The target is a YdbS-like PH domain-containing protein from Bacteroidota, possibly just one domain of it: MKKYTASRLSEGNRIFPCEILMDDLAVTLKLPGFLNGKETTIPMNRISSVDIETPLVGYSTIIIETTGEGAIIAHGFTKAEVSEMKTTLLSKILKS

The starting binder is a nanobody: QVQLQESGGGLVQAGGSLRLSCAASGRITDNNAVGWYRQAPGKERELVATIYSDDLIRYADSVRGRFTIARDNAKNTVYLQMNSLNPEDTAVYYCNALIRRRGTNIYDSYWGQGTQVTVSS

Folding the sequences together gives this model.
């Protein structure tokens, strides 16, 4: 299980930063909330692509597309974090 | 809404066998995955076995050849047959169901409460 927490300094993450969790079965985006958070889960066998956006200045984004409707788009990570996430996801997808 | 209930845990001597059940209330749809996880004291939770709705099955290396996952769709239940148990298999075992949300490839995740398995030497 790997866990990544977005920076509180990034847009939309000030109070409750989003989290990305990964295991061999699935990737999950957790959007914590005051009373109820939201989770978005995509099994490894439903991921069609993994992309990252790494601007010269500021936080990076990971983009996880499905084979149908639905995606995980999560902002607020370092370049190193999104690069590691992409590498890990691609490895788990190949093993799925 | 889906609720999961594990059963079949208990105390067993090394070399023994146990069969865990994960019964679901409500329908598990055709686009799903059910996994058995375990968590030993002081360790991270780990995936042990997975069965997909198309009957593809995956095992962790530590249990391959000893554990068997199976599904009974009529009973809405997934089983984990655990053979040749050793003390290192001692853990709380959890089932997890990923169930496809209608109209998307986004899945909802449901967890059971867990069942204790204790293997004595």
């Amino acid at each position: 299980m790997k866990k990544y927490t977005a920076s509180r300094l990034s847009e939309g993450n000030r109070i409750f930063p989003c989290e990305i969790l990964m295991d061999d079965l699935a990737v999950t985006l957790k959007l914590p909330g005051f009373l109820n958070g939201k989770e978005t889960t995509i099994p490894m066998n439903r991921i069609s692509s993994v992309d990252i956006e790494t601007p010269l200045v500021g936080y990076s984004t990971i983009i996880i597309e499905t084979t149908g409707e639905g995606a995980i788009i999560a902002h607020g990570f370092t370049k190193a974090e999104v690069s590691e996430m992409k590498t890990t996801l691609l490895s788990k997808i190949l093993k799925s | 809404q889906v609720q999961l209930q594990e059963s079949g845990g208990g105390l067993v001597q090394a070399g023994g066998s146990l069969r865990l059940s994960c019964a679901a209330s409500g329908r598990i749809t055709d686009n799903n995955a059910v996994g058995w996880y375990r968590q030993a004291p002081g360790k991270e939770r780990e995936l042990v076995a997975t069965i997909y709705s198309d009957d593809l099955i995956r095992y962790a290396d530590s249990v391959r050849g000893r554990f068997t996952i199976a599904r009974d769709n009529a009973k809405n239940t997934v089983y984990l047959q655990m053979n040749s148990l050793n003390p290192e298999d001692t853990a709380v075992y959890y089932c997890n169901a990923l169930i496809r949300r209608r109209g998307t490839n986004i899945y909802d995740s449901y967890w059971g409460q867990g069942t204790q398995v204790t293997v004595s030497s």

Residues are numbered sequentially along each chain, not by an antibody scheme. The site includes the target's D23 to L25, the stretch from strand residue E39 to helical R46, and T66 with the following loop. The nanobody's framework and CDR2 meet the first patch, while CDR3 reaches across all three.

All structures and outcomes here are computed rather than measured, with each design judged at its predicted interface. Swaps are made in the template, meaning the best nanobody so far, which changes only when a design beats it.

Q: What does Y107K, in CDR3, do?

A: Predicted affinity is far lower. Y107 pairs its backbone with target T41, rests against T41, P43 and R46, and hydrogen-bonds to R46. With lysine, no reliable binding mode emerges, plausibly because the ring is lost and a positive charge faces the arginine.

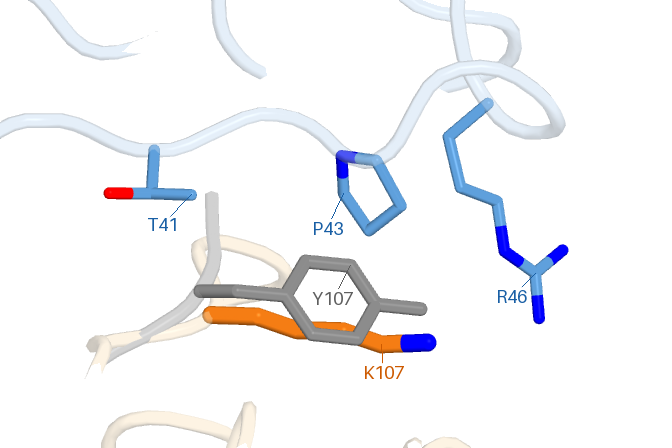
Y107K overlaid on the template's pose, with the old side chain gray, the new one orange, and target T41, P43 and R46 blue. Throughout, dashed lines are the polar contacts of just the one model drawn; some don't hold up in repeat predictions, and the text doesn't count them.

Q: How does T104S, also in CDR3, fare?

A: The modelled interface is about as good, so the template stays. Both side chains lie against target E69, suggesting that threonine's methyl group adds little.

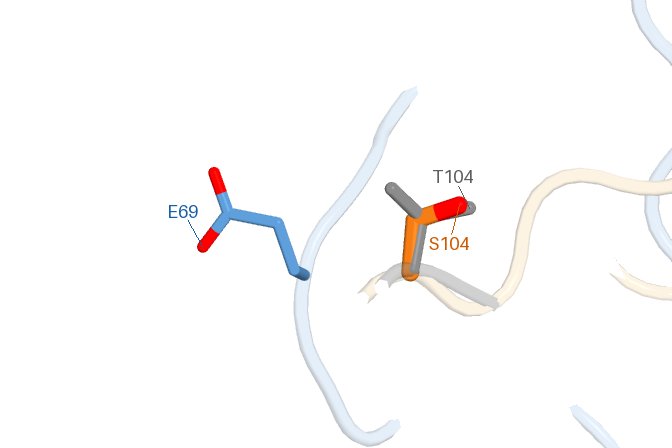
T104S beside target E69.

Q: What follows from L98N in CDR3?

A: The design is predicted to bind far more weakly and cannot be placed with confidence. L98 nestles against target L25 and T41, where a polar amide probably replaces hydrophobic packing poorly.

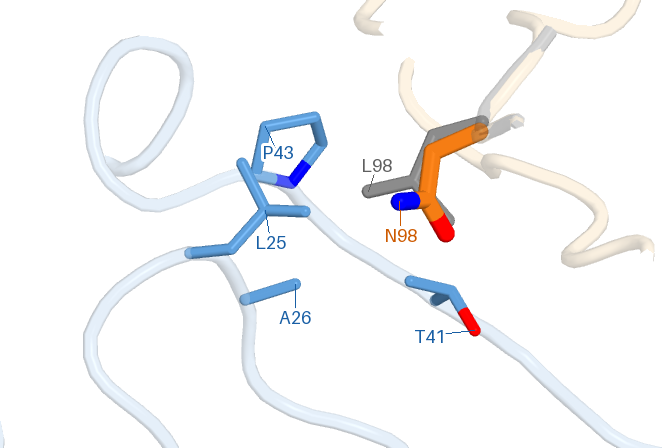
L98N overlaid on the template's pose, near target L25 and T41.

Q: And N105K, further along CDR3?

A: The modelled interface deteriorates sharply. N105 touches target R46 and T66, hydrogen-bonds to T67 and pairs backbones with E69. Lysine leaves the pose uncertain, perhaps being too long and too positive beside R46.

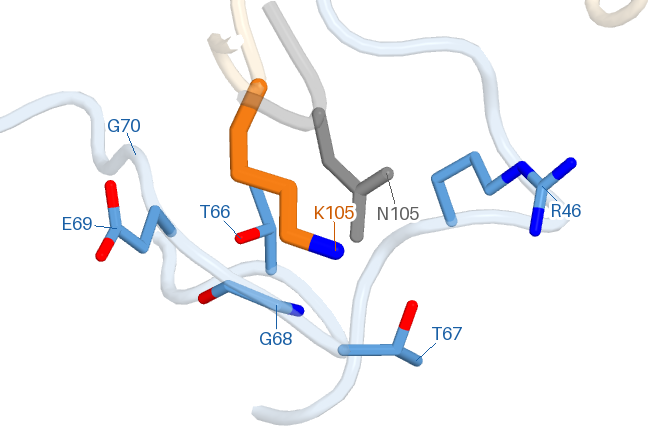
N105K overlaid on the template's pose, near target R46 and T66 to G70.

Q: What if A33G, Y52K, N105P and Y107T come together?

A: Predicted affinity is much lower, with no dependable pose. The swaps span all three CDRs, removing the rings that meet target L25 and P43, while proline eliminates a backbone hydrogen-bond donor. No single swap can be blamed.

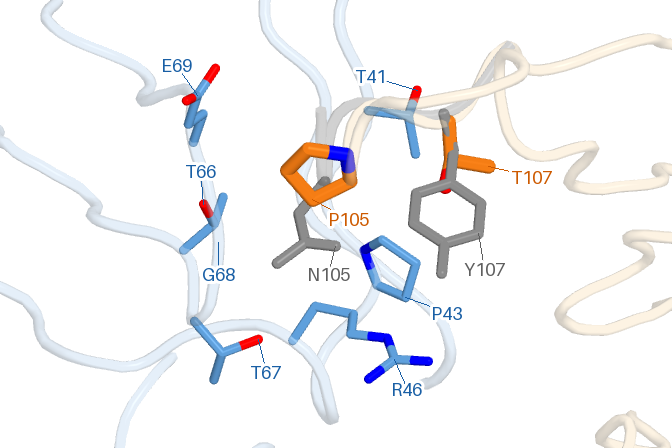
N105P and Y107T with target T41, P43, R46 and T66 to E69.

Q: What does A33I do in CDR1?

A: The modelled interface improves, and this becomes the template. Alanine only grazes target L25, whereas isoleucine contacts both L25 and P43, apparently filling a hydrophobic gap. Binder R100 also now sits near the similarly charged target R46.

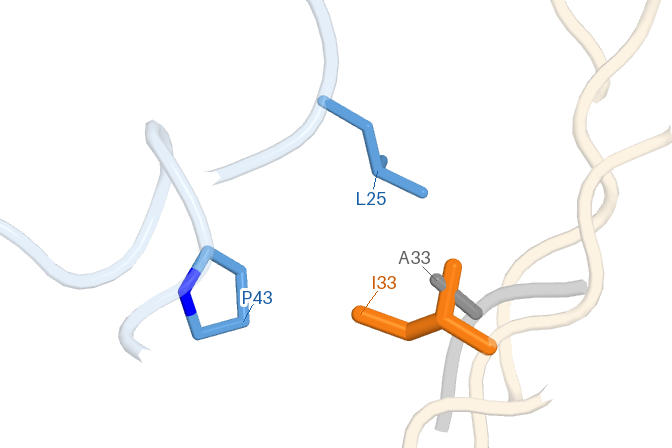
A33I with target L25 and P43.

Q: How does L98T compare?

A: This design is predicted to bind much more weakly, and its placement is unclear. Like asparagine, the short, polar threonine probably cannot reproduce leucine's fit against target L25 and T41.

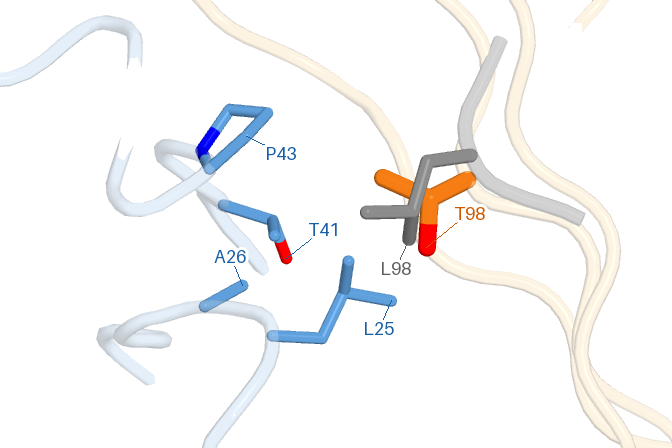
L98T near target L25 and T41.

Q: What is the effect of R100G in CDR3?

A: Predicted affinity is essentially unchanged, and R100 stays. Glycine removes the positive charge near target R46, and binder Y52 and N105 gain contacts, yet these bring no net benefit.

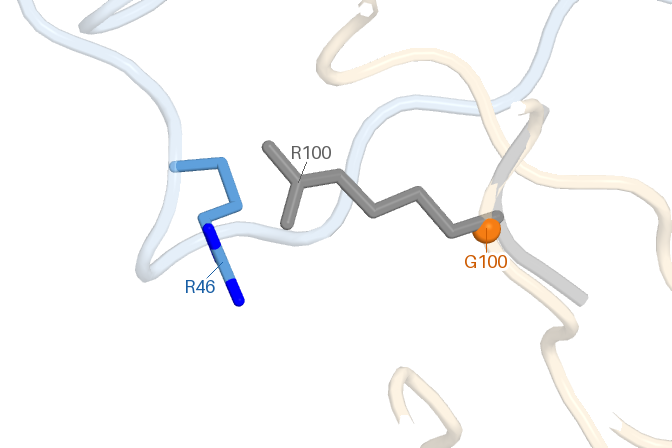
R100G near target R46.

Q: What about T29D, I33A, D54N and N105G combined?

A: The modelled interface deteriorates greatly, leaving no trustworthy pose. Binder T29 and D54 have no stable contacts to lose, but the other swaps remove side chains that meet target L25, P43 and R46. Their individual effects cannot be separated.

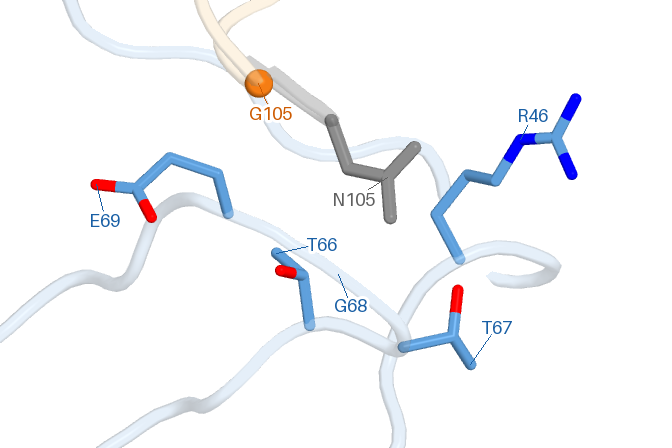
N105G overlaid on the template's pose, near target R46 and T66 to E69.

Q: How does R100Y fare?

A: Predicted affinity is lower. Tyrosine removes the charge near target R46 but finds no lasting partner, and binder Y107 loses its hydrogen bond to R46. Whether that loss is the cause is unclear.

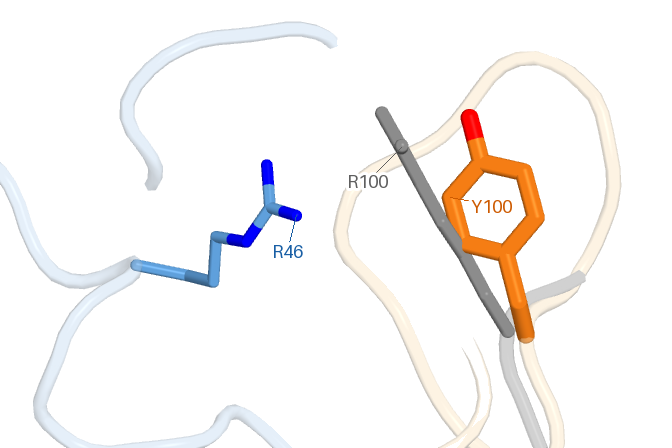
R100Y near target R46.

Q: What happens with Y107R?

A: The nanobody is predicted to bind far more weakly, with no convincing placement. As with lysine, the likely trouble is trading a ring that lies on target T41 and P43 for a positive charge beside R46.

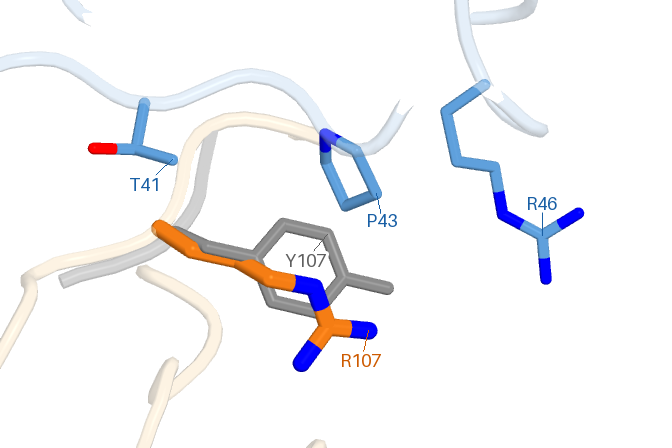
Y107R with target T41, P43 and R46.

Q: What does T104S do now that the template carries I33?

A: Predicted affinity again holds level, and the swap is not kept. Threonine rests on target E69 while serine merely brushes E69 and G70, so this contact seems to matter little.

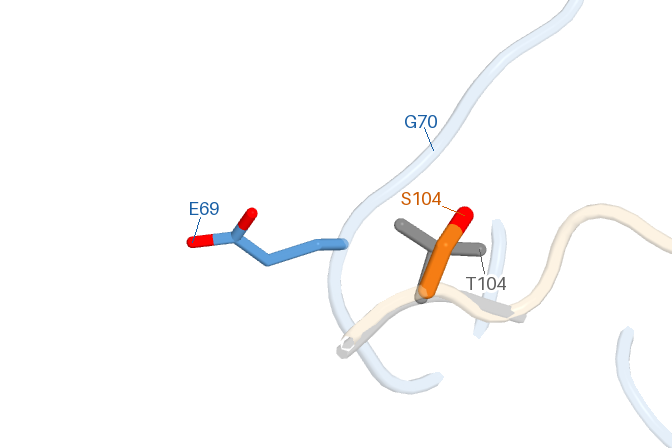
T104S beside target E69 and G70.

Q: And N105D?

A: The design is predicted to bind more tightly and becomes the template. Aspartate keeps asparagine's shape and contacts, adding a salt bridge to target R46 and a hydrogen bond to the G68 backbone. These gains presumably outweigh the loss of binder Y107's hydrogen bond to R46.

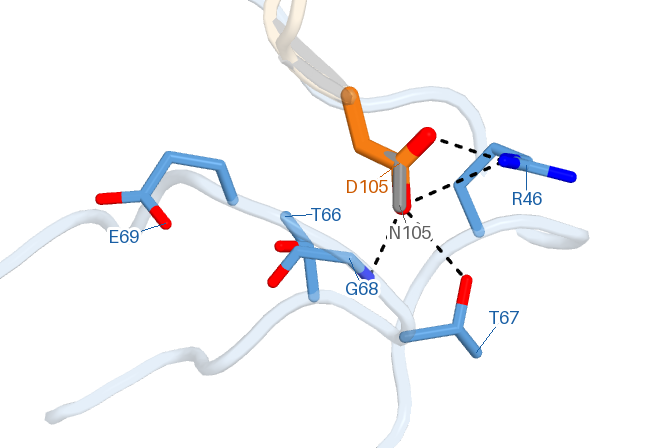
N105D with target R46 and T66 to E69.

Q: How does R100Y behave alongside D105?

A: Predicted affinity is far lower. Tyrosine again finds no steady partner, and binder R101 loses its hydrogen bond to the target's E39 backbone. Other bonds form, however, so the contacts do not explain the size of the drop.

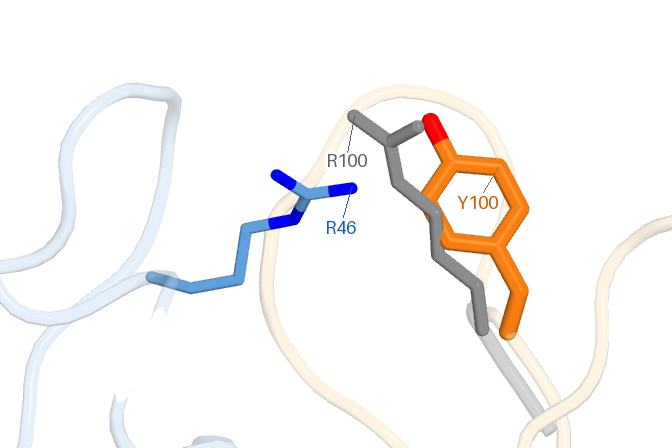
R100Y beside target R46.

Q: What does R100D do?

A: The modelled interface deteriorates. Aspartate might be expected to attract target R46, but it forms no stable contact. The loop's contacts shift instead: binder T104 leaves target E69 for T66 and G70, and D105 loses its backbone pairing with E69. That rearrangement may be the cost.

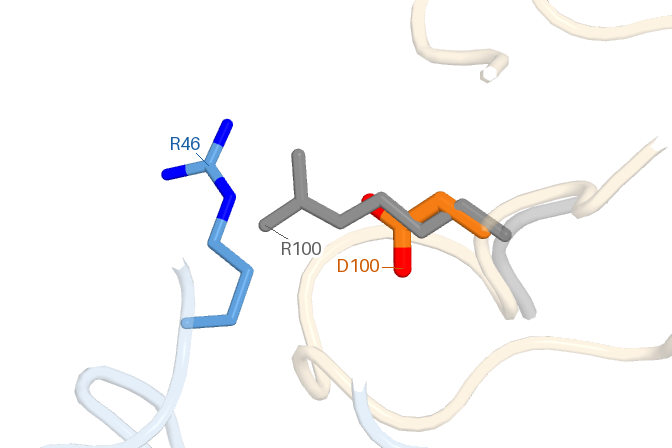
R100D near target R46.

Q: What if I57T, R100P, T104Y and I106T come together?

A: Predicted affinity is higher, and all four enter the template. Neither T57, in CDR2, nor P100 holds onto the target, though proline removes the charge near target R46 and may stiffen CDR3. Like their predecessors, Y104 lies against target E69 and T106 against T40, I42 and G70. Binder Y52 gains contact with target N45, and binder R58 with target K95 and S96. The credit cannot be assigned to one swap.

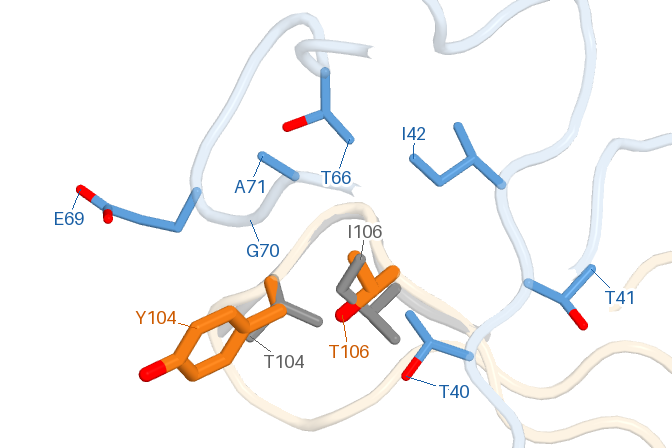
I106T and T104Y with target T40, I42, E69 and G70.

Q: What follows from D105G?

A: Predicted affinity is about the same, so D105 stays. In this template, aspartate contacts target R46 and T66 to E69 without the salt bridge. Glycine gives up those interactions but bonds to T66 through its backbone, while the backbones of binder G103 and Y104 bond to target E69 and R46, which may compensate.

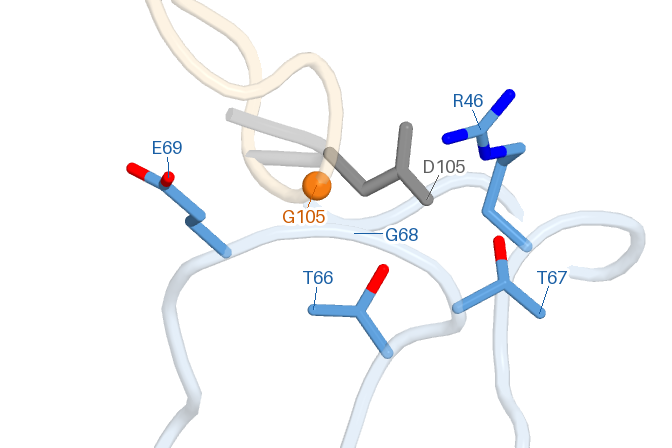
D105G with target R46 and T66 to E69.

Q: How do I33L, G103Y, D105T and Y107W fare together?

A: The modelled interface deteriorates severely, and no reliable pose remains. The swaps reshape side chains facing target L25, P43 and R46, and put a ring in place of a glycine that skims E69. Crowding is plausible, but no swap is isolated.

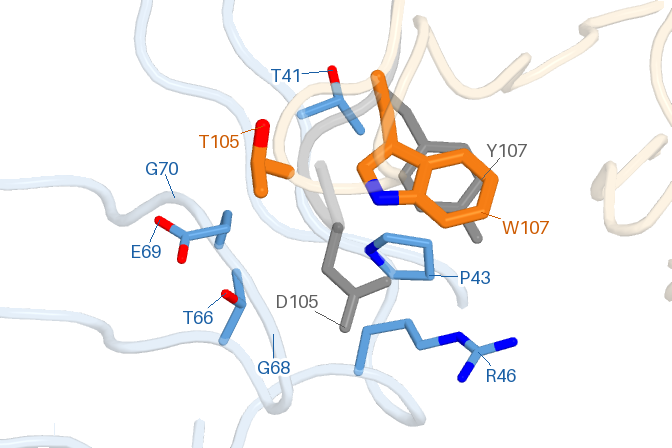
D105T and Y107W overlaid on the template's pose, near target T41, P43, R46 and E69.

The best design carries A33I, I57T, R100P, T104Y, N105D and I106T. Its interface is modelled with confidence, and it is predicted to bind far more tightly than the starting nanobody.

Its sequence is: QVQLQESGGGLVQAGGSLRLSCAASGRITDNNIVGWYRQAPGKERELVATIYSDDLTRYADSVRGRFTIARDNAKNTVYLQMNSLNPEDTAVYYCNALIPRRGYDTYDSYWGQGTQVTVSS

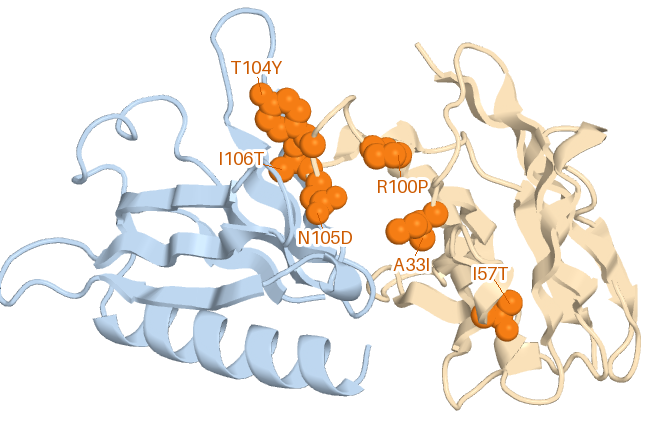
The final complex, with the target pale blue, the binder pale orange, and side chains that differ from the start as orange spheres.

The predictions favor a binder that covers target L25, T41 and P43 with hydrophobic surface: isoleucine at 33, leucine at 98 and tyrosine at 107, whose backbone also pairs with the target strand. Binder Y37, L47 and Y52 extend this footprint over target D23 to L25. Beside target R46 and the neighboring loop, they favor aspartate over asparagine at 105, although glycine does about as well in the best design. Position 104 appears tolerant, while proline at 100 and threonine at 106 are supported only as part of a combination.

The swaps to avoid are small polar residues at 98, positive charges at 105 or 107, and tyrosine or aspartate at 100. Negative charge near target R46 is favored only where the modelled side chain actually engages the target.